The target, a Nudix hydrolase domain-containing protein from Clostridium: MAKIIACSLIIKDDFNNVLILNKRVKRGEIETWSILNQKIKGKEIHDKCITRCAKENLKALVFDVKEFKEYIFNKETDESIMVCTGEIRERFILDSKKYKDSKWVSIRNFQDYNFIECEKEMLKDFFAS

The starting design, a 69-residue minibinder: PFTIEELEELIAQLEWQLYFLRMFLEQNEDGGGDDGEEREEVEEEIEKLREMLRALYRMLRRERRRQRQ

Computed backbone of the complex, before any changes:
Amino acid sequence: MAKIIACSLIIKDDFNNVLILNKRVKRGEIETWSILNQKIKGKEIHDKCITRCAKENLKALVFDVKEFKEYIFNKETDESIMVCTGEIRERFILDSKKYKDSKWVSIRNFQDYNFIECEKEMLKDFFAS
Amino acid sequence: PFTIEELEELIAQLEWQLYFLRMFLEQNEDGGGDDGEEREEVEEEIEKLREMLRALYRMLRRERRRQRQ
């Protein structure tokens, strides 16, 4: 059985647009866009991890949290990341230490943005679902 | 010799491991006052994974060229 050690959060709206975040990068690093992710602390359930993720990064509550897909990242240890979806019903405030901007994207234009390959796979899977 | 499929699977496994290690570093920056040794170990592992990935991508490009002929 897979052991889930982290969660990722895809924030979506009613039209399946997804919130993506422009990460602040160190000098010399390539600019990337991202979704949210959070290591699980101890034995907390996924909803608690996702709630903490939204509060720390967006200072916002997240609603309608649903598990979307589990991605095994280490087949020898069976360790995995659970990707969840959720919605924000209020204005959010980006954690300006981590992010410089945010944008809503759709299935039509999300590939115009540079993502880490693993998150690109998560988004491709989400938009194809 | 590895097939294209085997190379792609190995690359995917290493990319996922690299993704998690990067998440570990990012989320421990603010929380760990004295994580210097653990942080250095993770950074070394990241560099090892990057070297392995570079080699695997070279092998994959070579194998793809061979099959296009």

The binder's first helix lies across a hydrophobic patch formed by the target's Phe73, Ile81, Cys118 and Met122, and extends to its polar Lys23, Asn37, Gln38 and Lys39. All structures and binding effects here are computed, not measured. Each variant is made from, and compared with, the best design so far, called the parent sequence.

## Variant 1: Q27V

Binder Gln27 hydrogen-bonds to target Asn37 and to the backbone of Asn37 and Lys39. Would Q27V lose grip on the target?

Yes, its predicted grip loosens sharply, and no reliable pose emerges. Valine is probably too short and nonpolar to replace the hydrogen-bonding amide.

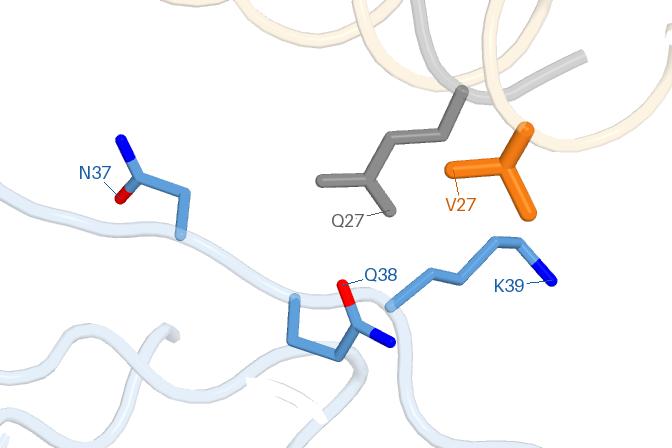
Q27V, with the old side chain gray, the new one orange, and target Asn37, Gln38 and Lys39 blue. Each close-up shows one of several predicted models, with close polar atoms joined by dashes; only those that persist from model to model count as bonds in the text.

## Variant 2: E26Q

Binder Glu26 forms a salt bridge with target Lys23. Would E26Q be a step backward?

Yes, predicted binding worsens, and the binder's placement becomes uncertain. Glutamine is similar in size but neutral, which suggests that the charge matters.

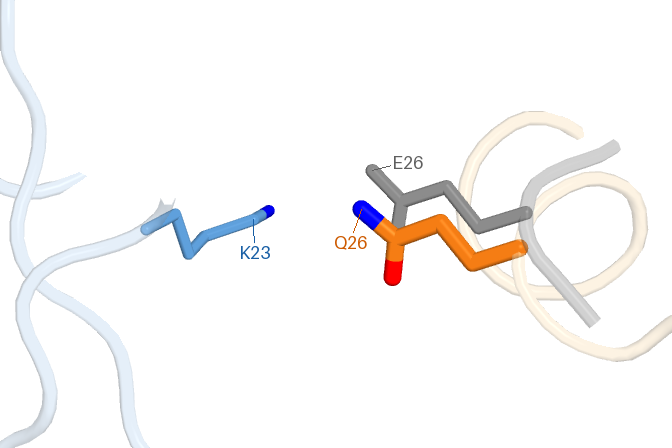
E26Q beside target Lys23.

## Variant 3: E9L/F20H/M23F

Binder Glu9 pairs with target Lys75, Phe20 touches target Ile5 and Phe73, and Met23 meets target Ala6, Asn37 and Lys39. Would E9L/F20H/M23F be expected to raise or lower binding?

Lower it greatly, most likely. No convincing pose is found. Lost charge, added polarity or crowding could each contribute.

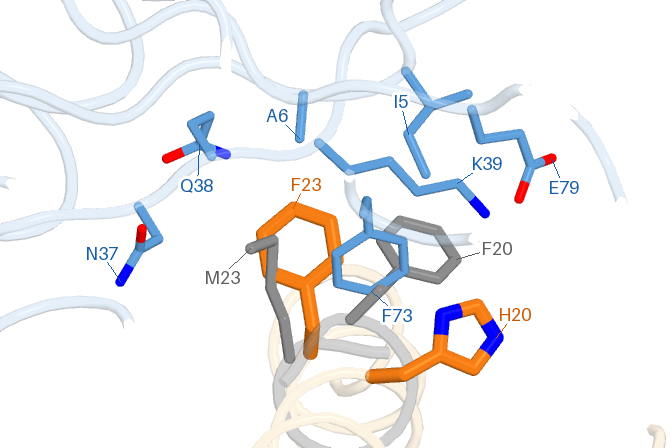
M23F and F20H near target Ile5, Asn37 and Phe73.

## Variant 4: E9R/M23K/F24M

Binder Phe24, like Met23, rests against target Lys39, while Glu9 attracts target Lys75. How would E9R/M23K/F24M change engagement?

It severely weakens predicted engagement, leaving no settled pose. New positive charges may repel the target's lysines, though no replacement is tested alone.

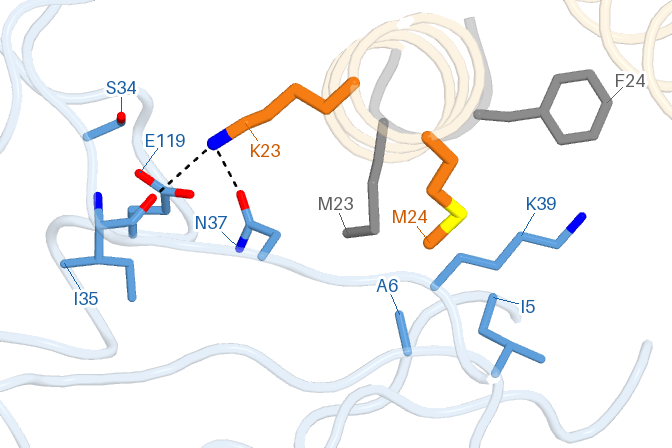
M23K and F24M near target Ala6, Asn37 and Lys39.

## Variant 5: Q17L/M23H/N28Y

Binder Gln17 grazes target Phe73 and Asn74, Met23 lies against target Asn37, and Asn28 hydrogen-bonds to target Lys39. Imagine a version differing only by Q17L/M23H/N28Y. How would its affinity compare?

Predicted affinity is far lower. Without a dependable pose, the loss cannot be traced to any one replacement.

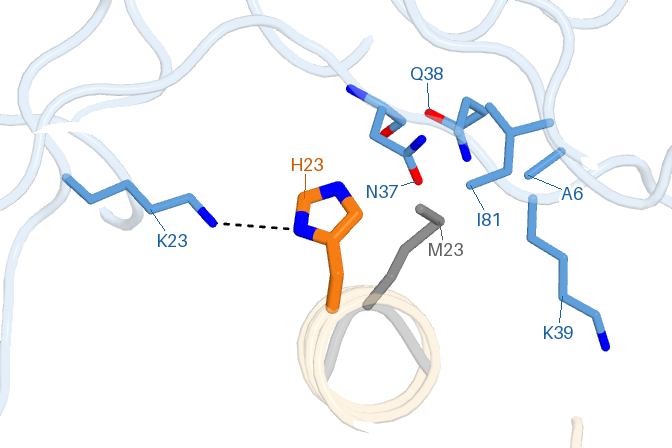
M23H near target Ala6, Asn37 and Lys39.

## Variant 6: Y19F

Binder Tyr19 contacts target Ile81, Cys118 and Met122 and hydrogen-bonds to target Glu119. Does Y19F strengthen or weaken the complex?

It is predicted to do neither, so the parent sequence stays. Phenylalanine keeps the packing and reaches target Asn37, although binder Gln27 loses a hydrogen bond there. The ring seems to matter more than its hydroxyl.

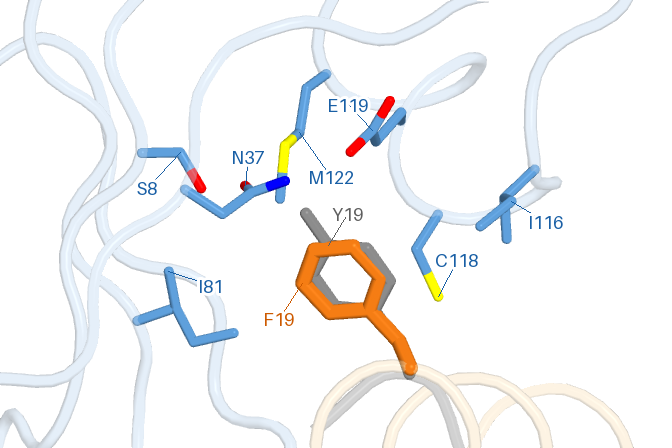
Y19F among target Ile81, Cys118, Glu119 and Met122.

## Variant 7: M23F/F24L/N28G

Binder Met23, Phe24 and Asn28 all contact target Lys39. If M23F/F24L/N28G were made, would it lose grip?

Yes, its computed grip loosens greatly, with no clear pose. Every variant so far with a ring or lysine at binder position 23 fares badly, but accompanying replacements obscure the cause.

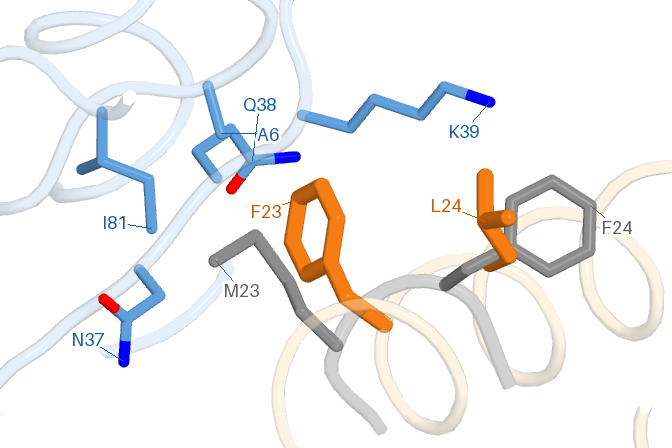
M23F and F24L near target Ala6, Asn37 and Lys39.

## Variant 8: F20Q/M23G/G36P

Binder Phe20 touches target Ile5 and Phe73, Met23 lies on target Asn37, and Gly36 has no lasting contact. Would F20Q/M23G/G36P be a step backward?

No, the prediction is more like standing still, and the parent sequence stays. The binder shifts: Gln20 meets target Phe73 and Ile81, Gly23 loses contact, and Trp16 hydrogen-bonds to target Ile72's backbone. New contacts may offset those lost.

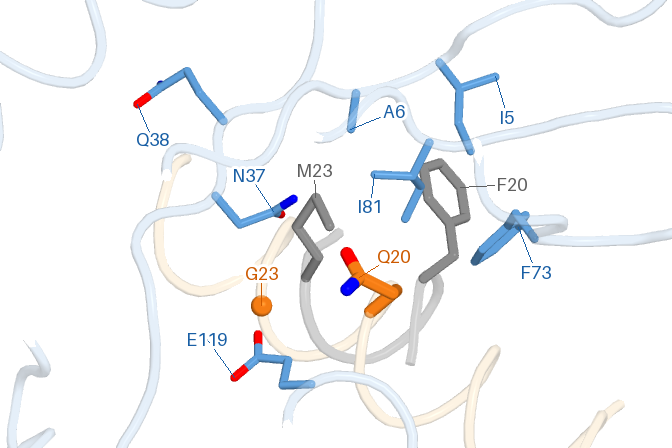
F20Q and M23G near target Asn37, Phe73 and Ile81.

## Variant 9: M23N

Binder Met23 sits against target Ala6, Asn37 and Lys39. Would M23N be expected to raise or lower binding?

Raise it, most likely, and this becomes the parent sequence. Asn23 hydrogen-bonds to target Lys23 and still touches target Asn37. The pose shifts, and binder Trp16 gains a hydrogen bond to target Ile72's backbone. A compact, neutral amide apparently suits these polar surroundings.

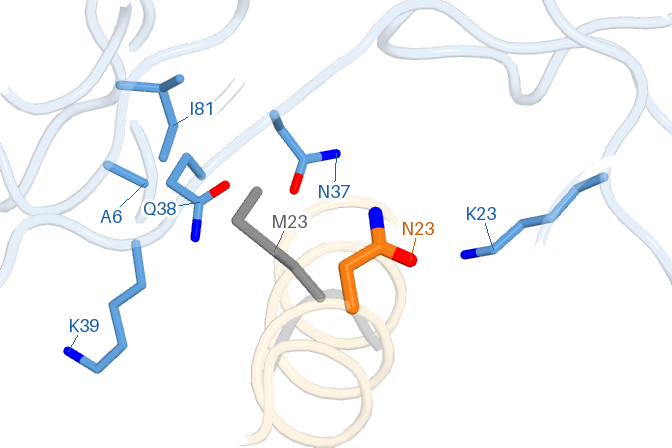
M23N near target Lys23, Asn37 and Lys39.

## Variant 10: W16M/Y19N/E26Q

Binder Trp16 covers target Tyr71, Phe73, Cys118 and Met122, Tyr19 meets target Ile116, Cys118 and Glu119, and Glu26 pairs with target Lys23. How would W16M/Y19N/E26Q change engagement?

Modelled engagement weakens greatly, and the pose is unresolved. E26Q already hurts by itself in the starting design, and removing two aromatic side chains plausibly adds to the damage.

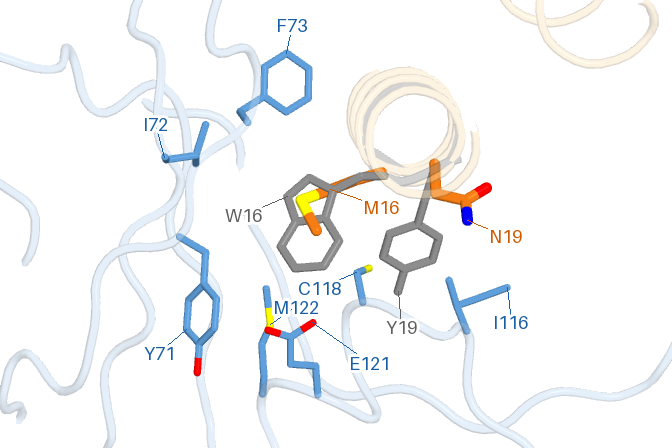
Y19N and W16M laid onto the parent sequence's pose, near target Phe73, Ile116 and Cys118.

## Variant 11: F20L

Binder Phe20 now touches target Asn37, Phe73, Ile81 and Met122. With F20L as the only difference, how would affinity compare?

Predicted affinity is higher, and F20L joins the parent sequence. Leucine keeps these contacts except Met122. Binder Gln13 gains a hydrogen bond to target Phe73's backbone, while Trp16 loses its bond to target Ile72. A smaller hydrophobic side chain may let the helix settle better.

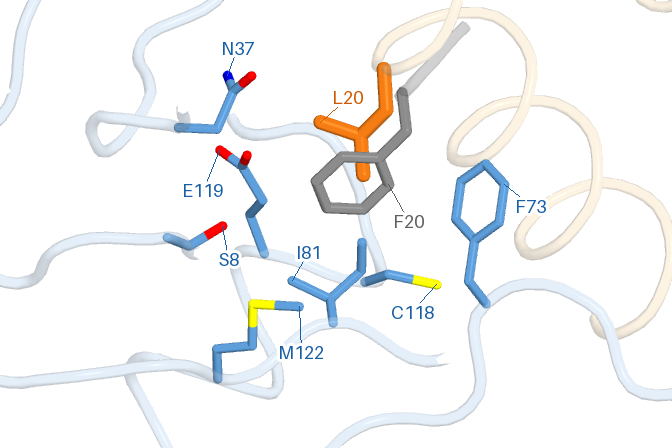
F20L among target Asn37, Phe73, Ile81 and Met122.

## Variant 12: F24D

Binder Phe24 lies against target Ile5, Ala6 and Lys39. Does F24D strengthen or weaken the complex?

It greatly weakens the predicted complex, leaving no trustworthy pose. Despite the nearby lysine, this spot probably needs nonpolar bulk that aspartate cannot supply.

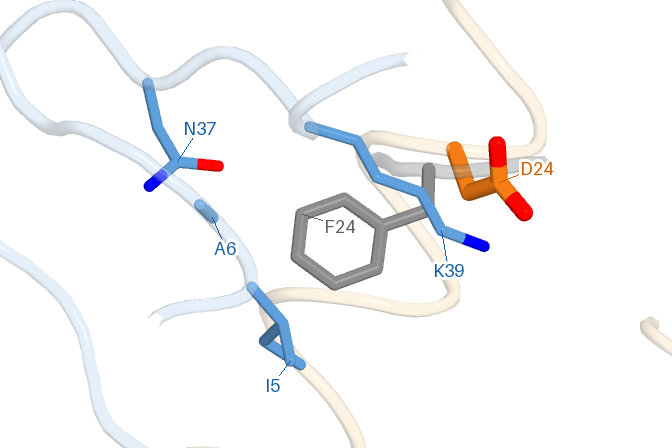
F24D near target Ile5, Ala6 and Lys39.

## Variant 13: A12M

Binder Ala12 touches target Glu117. Would an A12M variant lose grip?

Yes, its predicted grip loosens sharply. Met12 still touches Glu117, while binder Tyr19 loses a hydrogen bond to target Ser34. Extra bulk may fit poorly here, but the contacts hardly explain so large a drop.

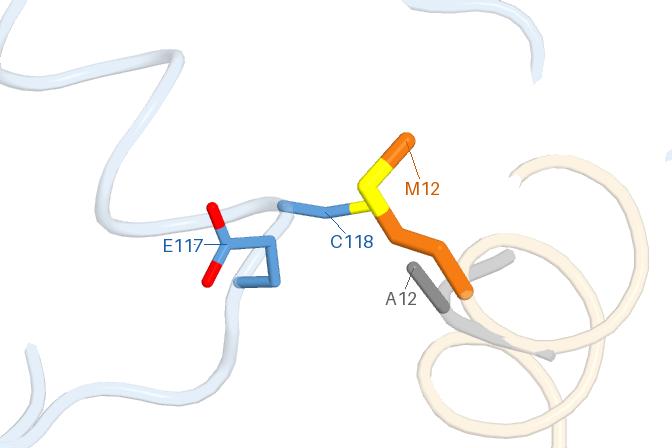
A12M beside target Glu117 and Cys118.

## Variant 14: W16F/R39A/Y57R

Binder Trp16 spans target Ile72, Phe73, Ile81, Ile116, Cys118 and Met122. On the binder's second helix, Arg39 and Tyr57 make no stable target contact. Would W16F/R39A/Y57R be a step backward?

No, predicted binding holds about level, and the parent sequence stays. Phe16 retains target Ile81, Cys118 and Met122, so a smaller ring may cover the essential surface.

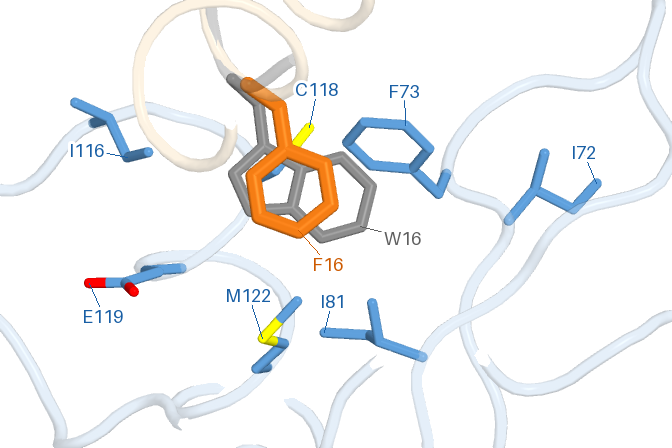
W16F among target Phe73, Ile81, Cys118 and Met122.

## Variant 15: Y19F

Binder Tyr19 now hydrogen-bonds to target Ser34 and leans on target Ile116. In this setting, would Y19F be expected to raise or lower binding?

Neither; binding would likely be unchanged, and the replacement is not kept. Phe19 touches both residues, again suggesting that the hydroxyl is dispensable.

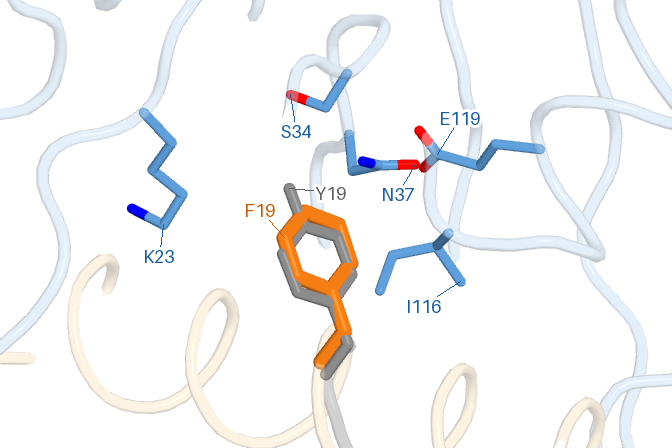
Y19F near target Ser34, Ile116 and Glu119.

## Variant 16: E45L

Binder Glu45, on the second helix, has no persistent target contact. How would E45L change engagement?

It weakens predicted engagement. Leu45 also finds no lasting partner, and binder Trp16 loses touch with target Ile72. The effect may be indirect, as the contacts offer no clear cause.

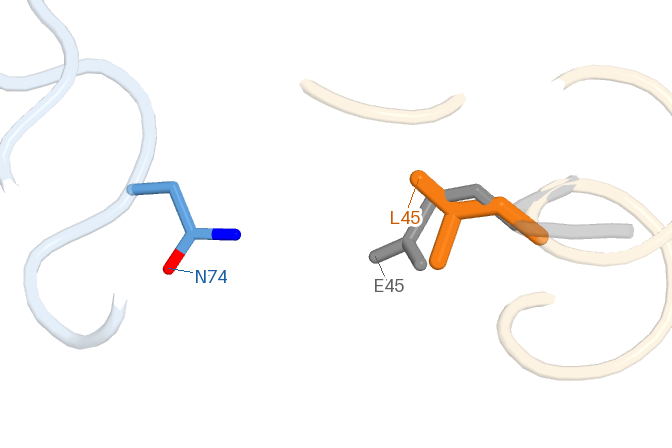
E45L shown with target Asn74.

## Variant 17: W16F/Y19F/L20M

Binder Trp16 covers the hydrophobic patch, Tyr19 meets target Ser34 and Ile116, and Leu20 touches target Asn37, Phe73 and Ile81. Imagine making W16F/Y19F/L20M. How would affinity compare?

Computed affinity is higher, and all three enter the parent sequence. Phe16 stays on the patch, Phe19 adds target Glu119, and Met20 keeps leucine's partners. Flexible methionine may fit well beside the trimmed aromatics, but no variant isolates L20M, so the gain belongs to the combination.

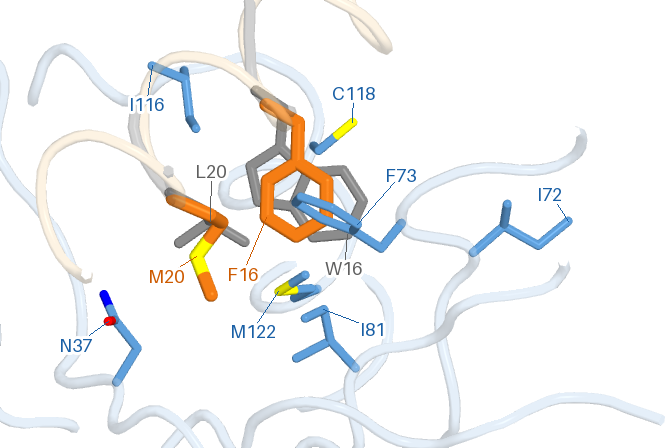
W16F and L20M among target Asn37, Phe73, Ile81 and Met122.

## Variant 18: E26D

Binder Glu26 still pairs with target Lys23. Does E26D strengthen or weaken the complex?

It does neither in the prediction, so Glu26 stays. Aspartate preserves the salt bridge. Taken with E26Q, this suggests that charge matters more than length.

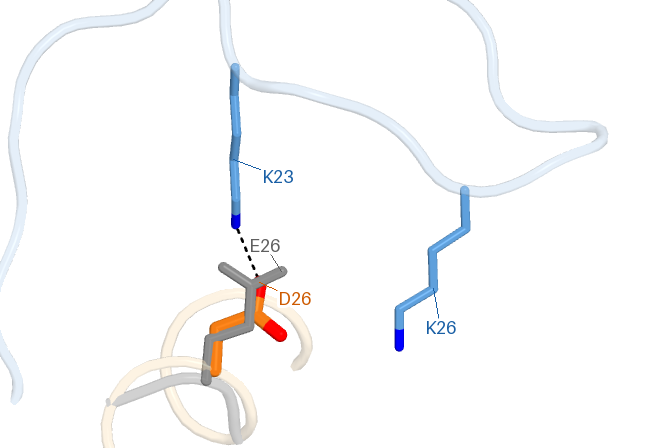
E26D near target Lys23 and Lys26.

## What the predictions favor

The best design carries W16F/Y19F/F20M/M23N and is predicted to bind far better than the start, with a confidently modelled interface.

Its sequence: PFTIEELEELIAQLEFQLFMLRNFLEQNEDGGGDDGEEREEVEEEIEKLREMLRALYRMLRRERRRQRQ

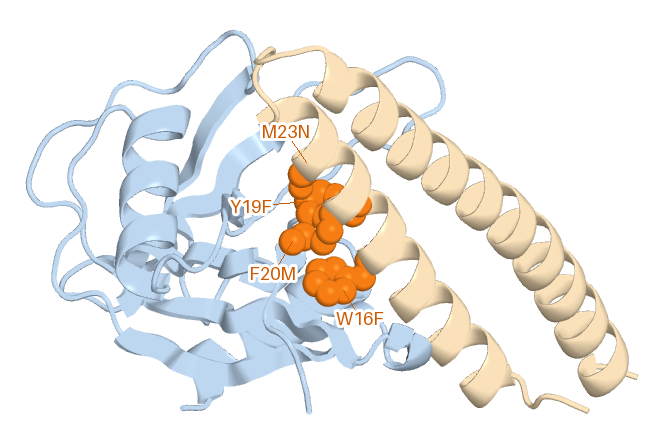
The final complex, with the target pale blue, the binder pale orange, and side chains that differ from the start as orange spheres.

The predictions favor a helix with a hydrophobic face and polar anchors. Binder positions 16 and 19 suit aromatic rings, over the hydrophobic patch and target Ile116 respectively, and phenylalanine suffices at both. Position 20 suits leucine, or methionine alongside those phenylalanines, against target Phe73 and Ile81. Phe24 covers target Ile5 and Ala6.

Among the binder's polar residues, Gln13 and Gln17 hydrogen-bond to the backbone around target Phe73. The predictions favor a small amide at position 23 beside target Asn37, an acid at 26 facing target Lys23, and glutamine at 27 to reach the backbone of target Asn37 and Lys39.

In the binder, they argue against valine at 27, neutralizing 26, aspartate at 24, methionine at 12 and, less certainly, rings or lysine at 23. Leucine at 45 also lowers predicted binding, so even positions without steady target contact need care.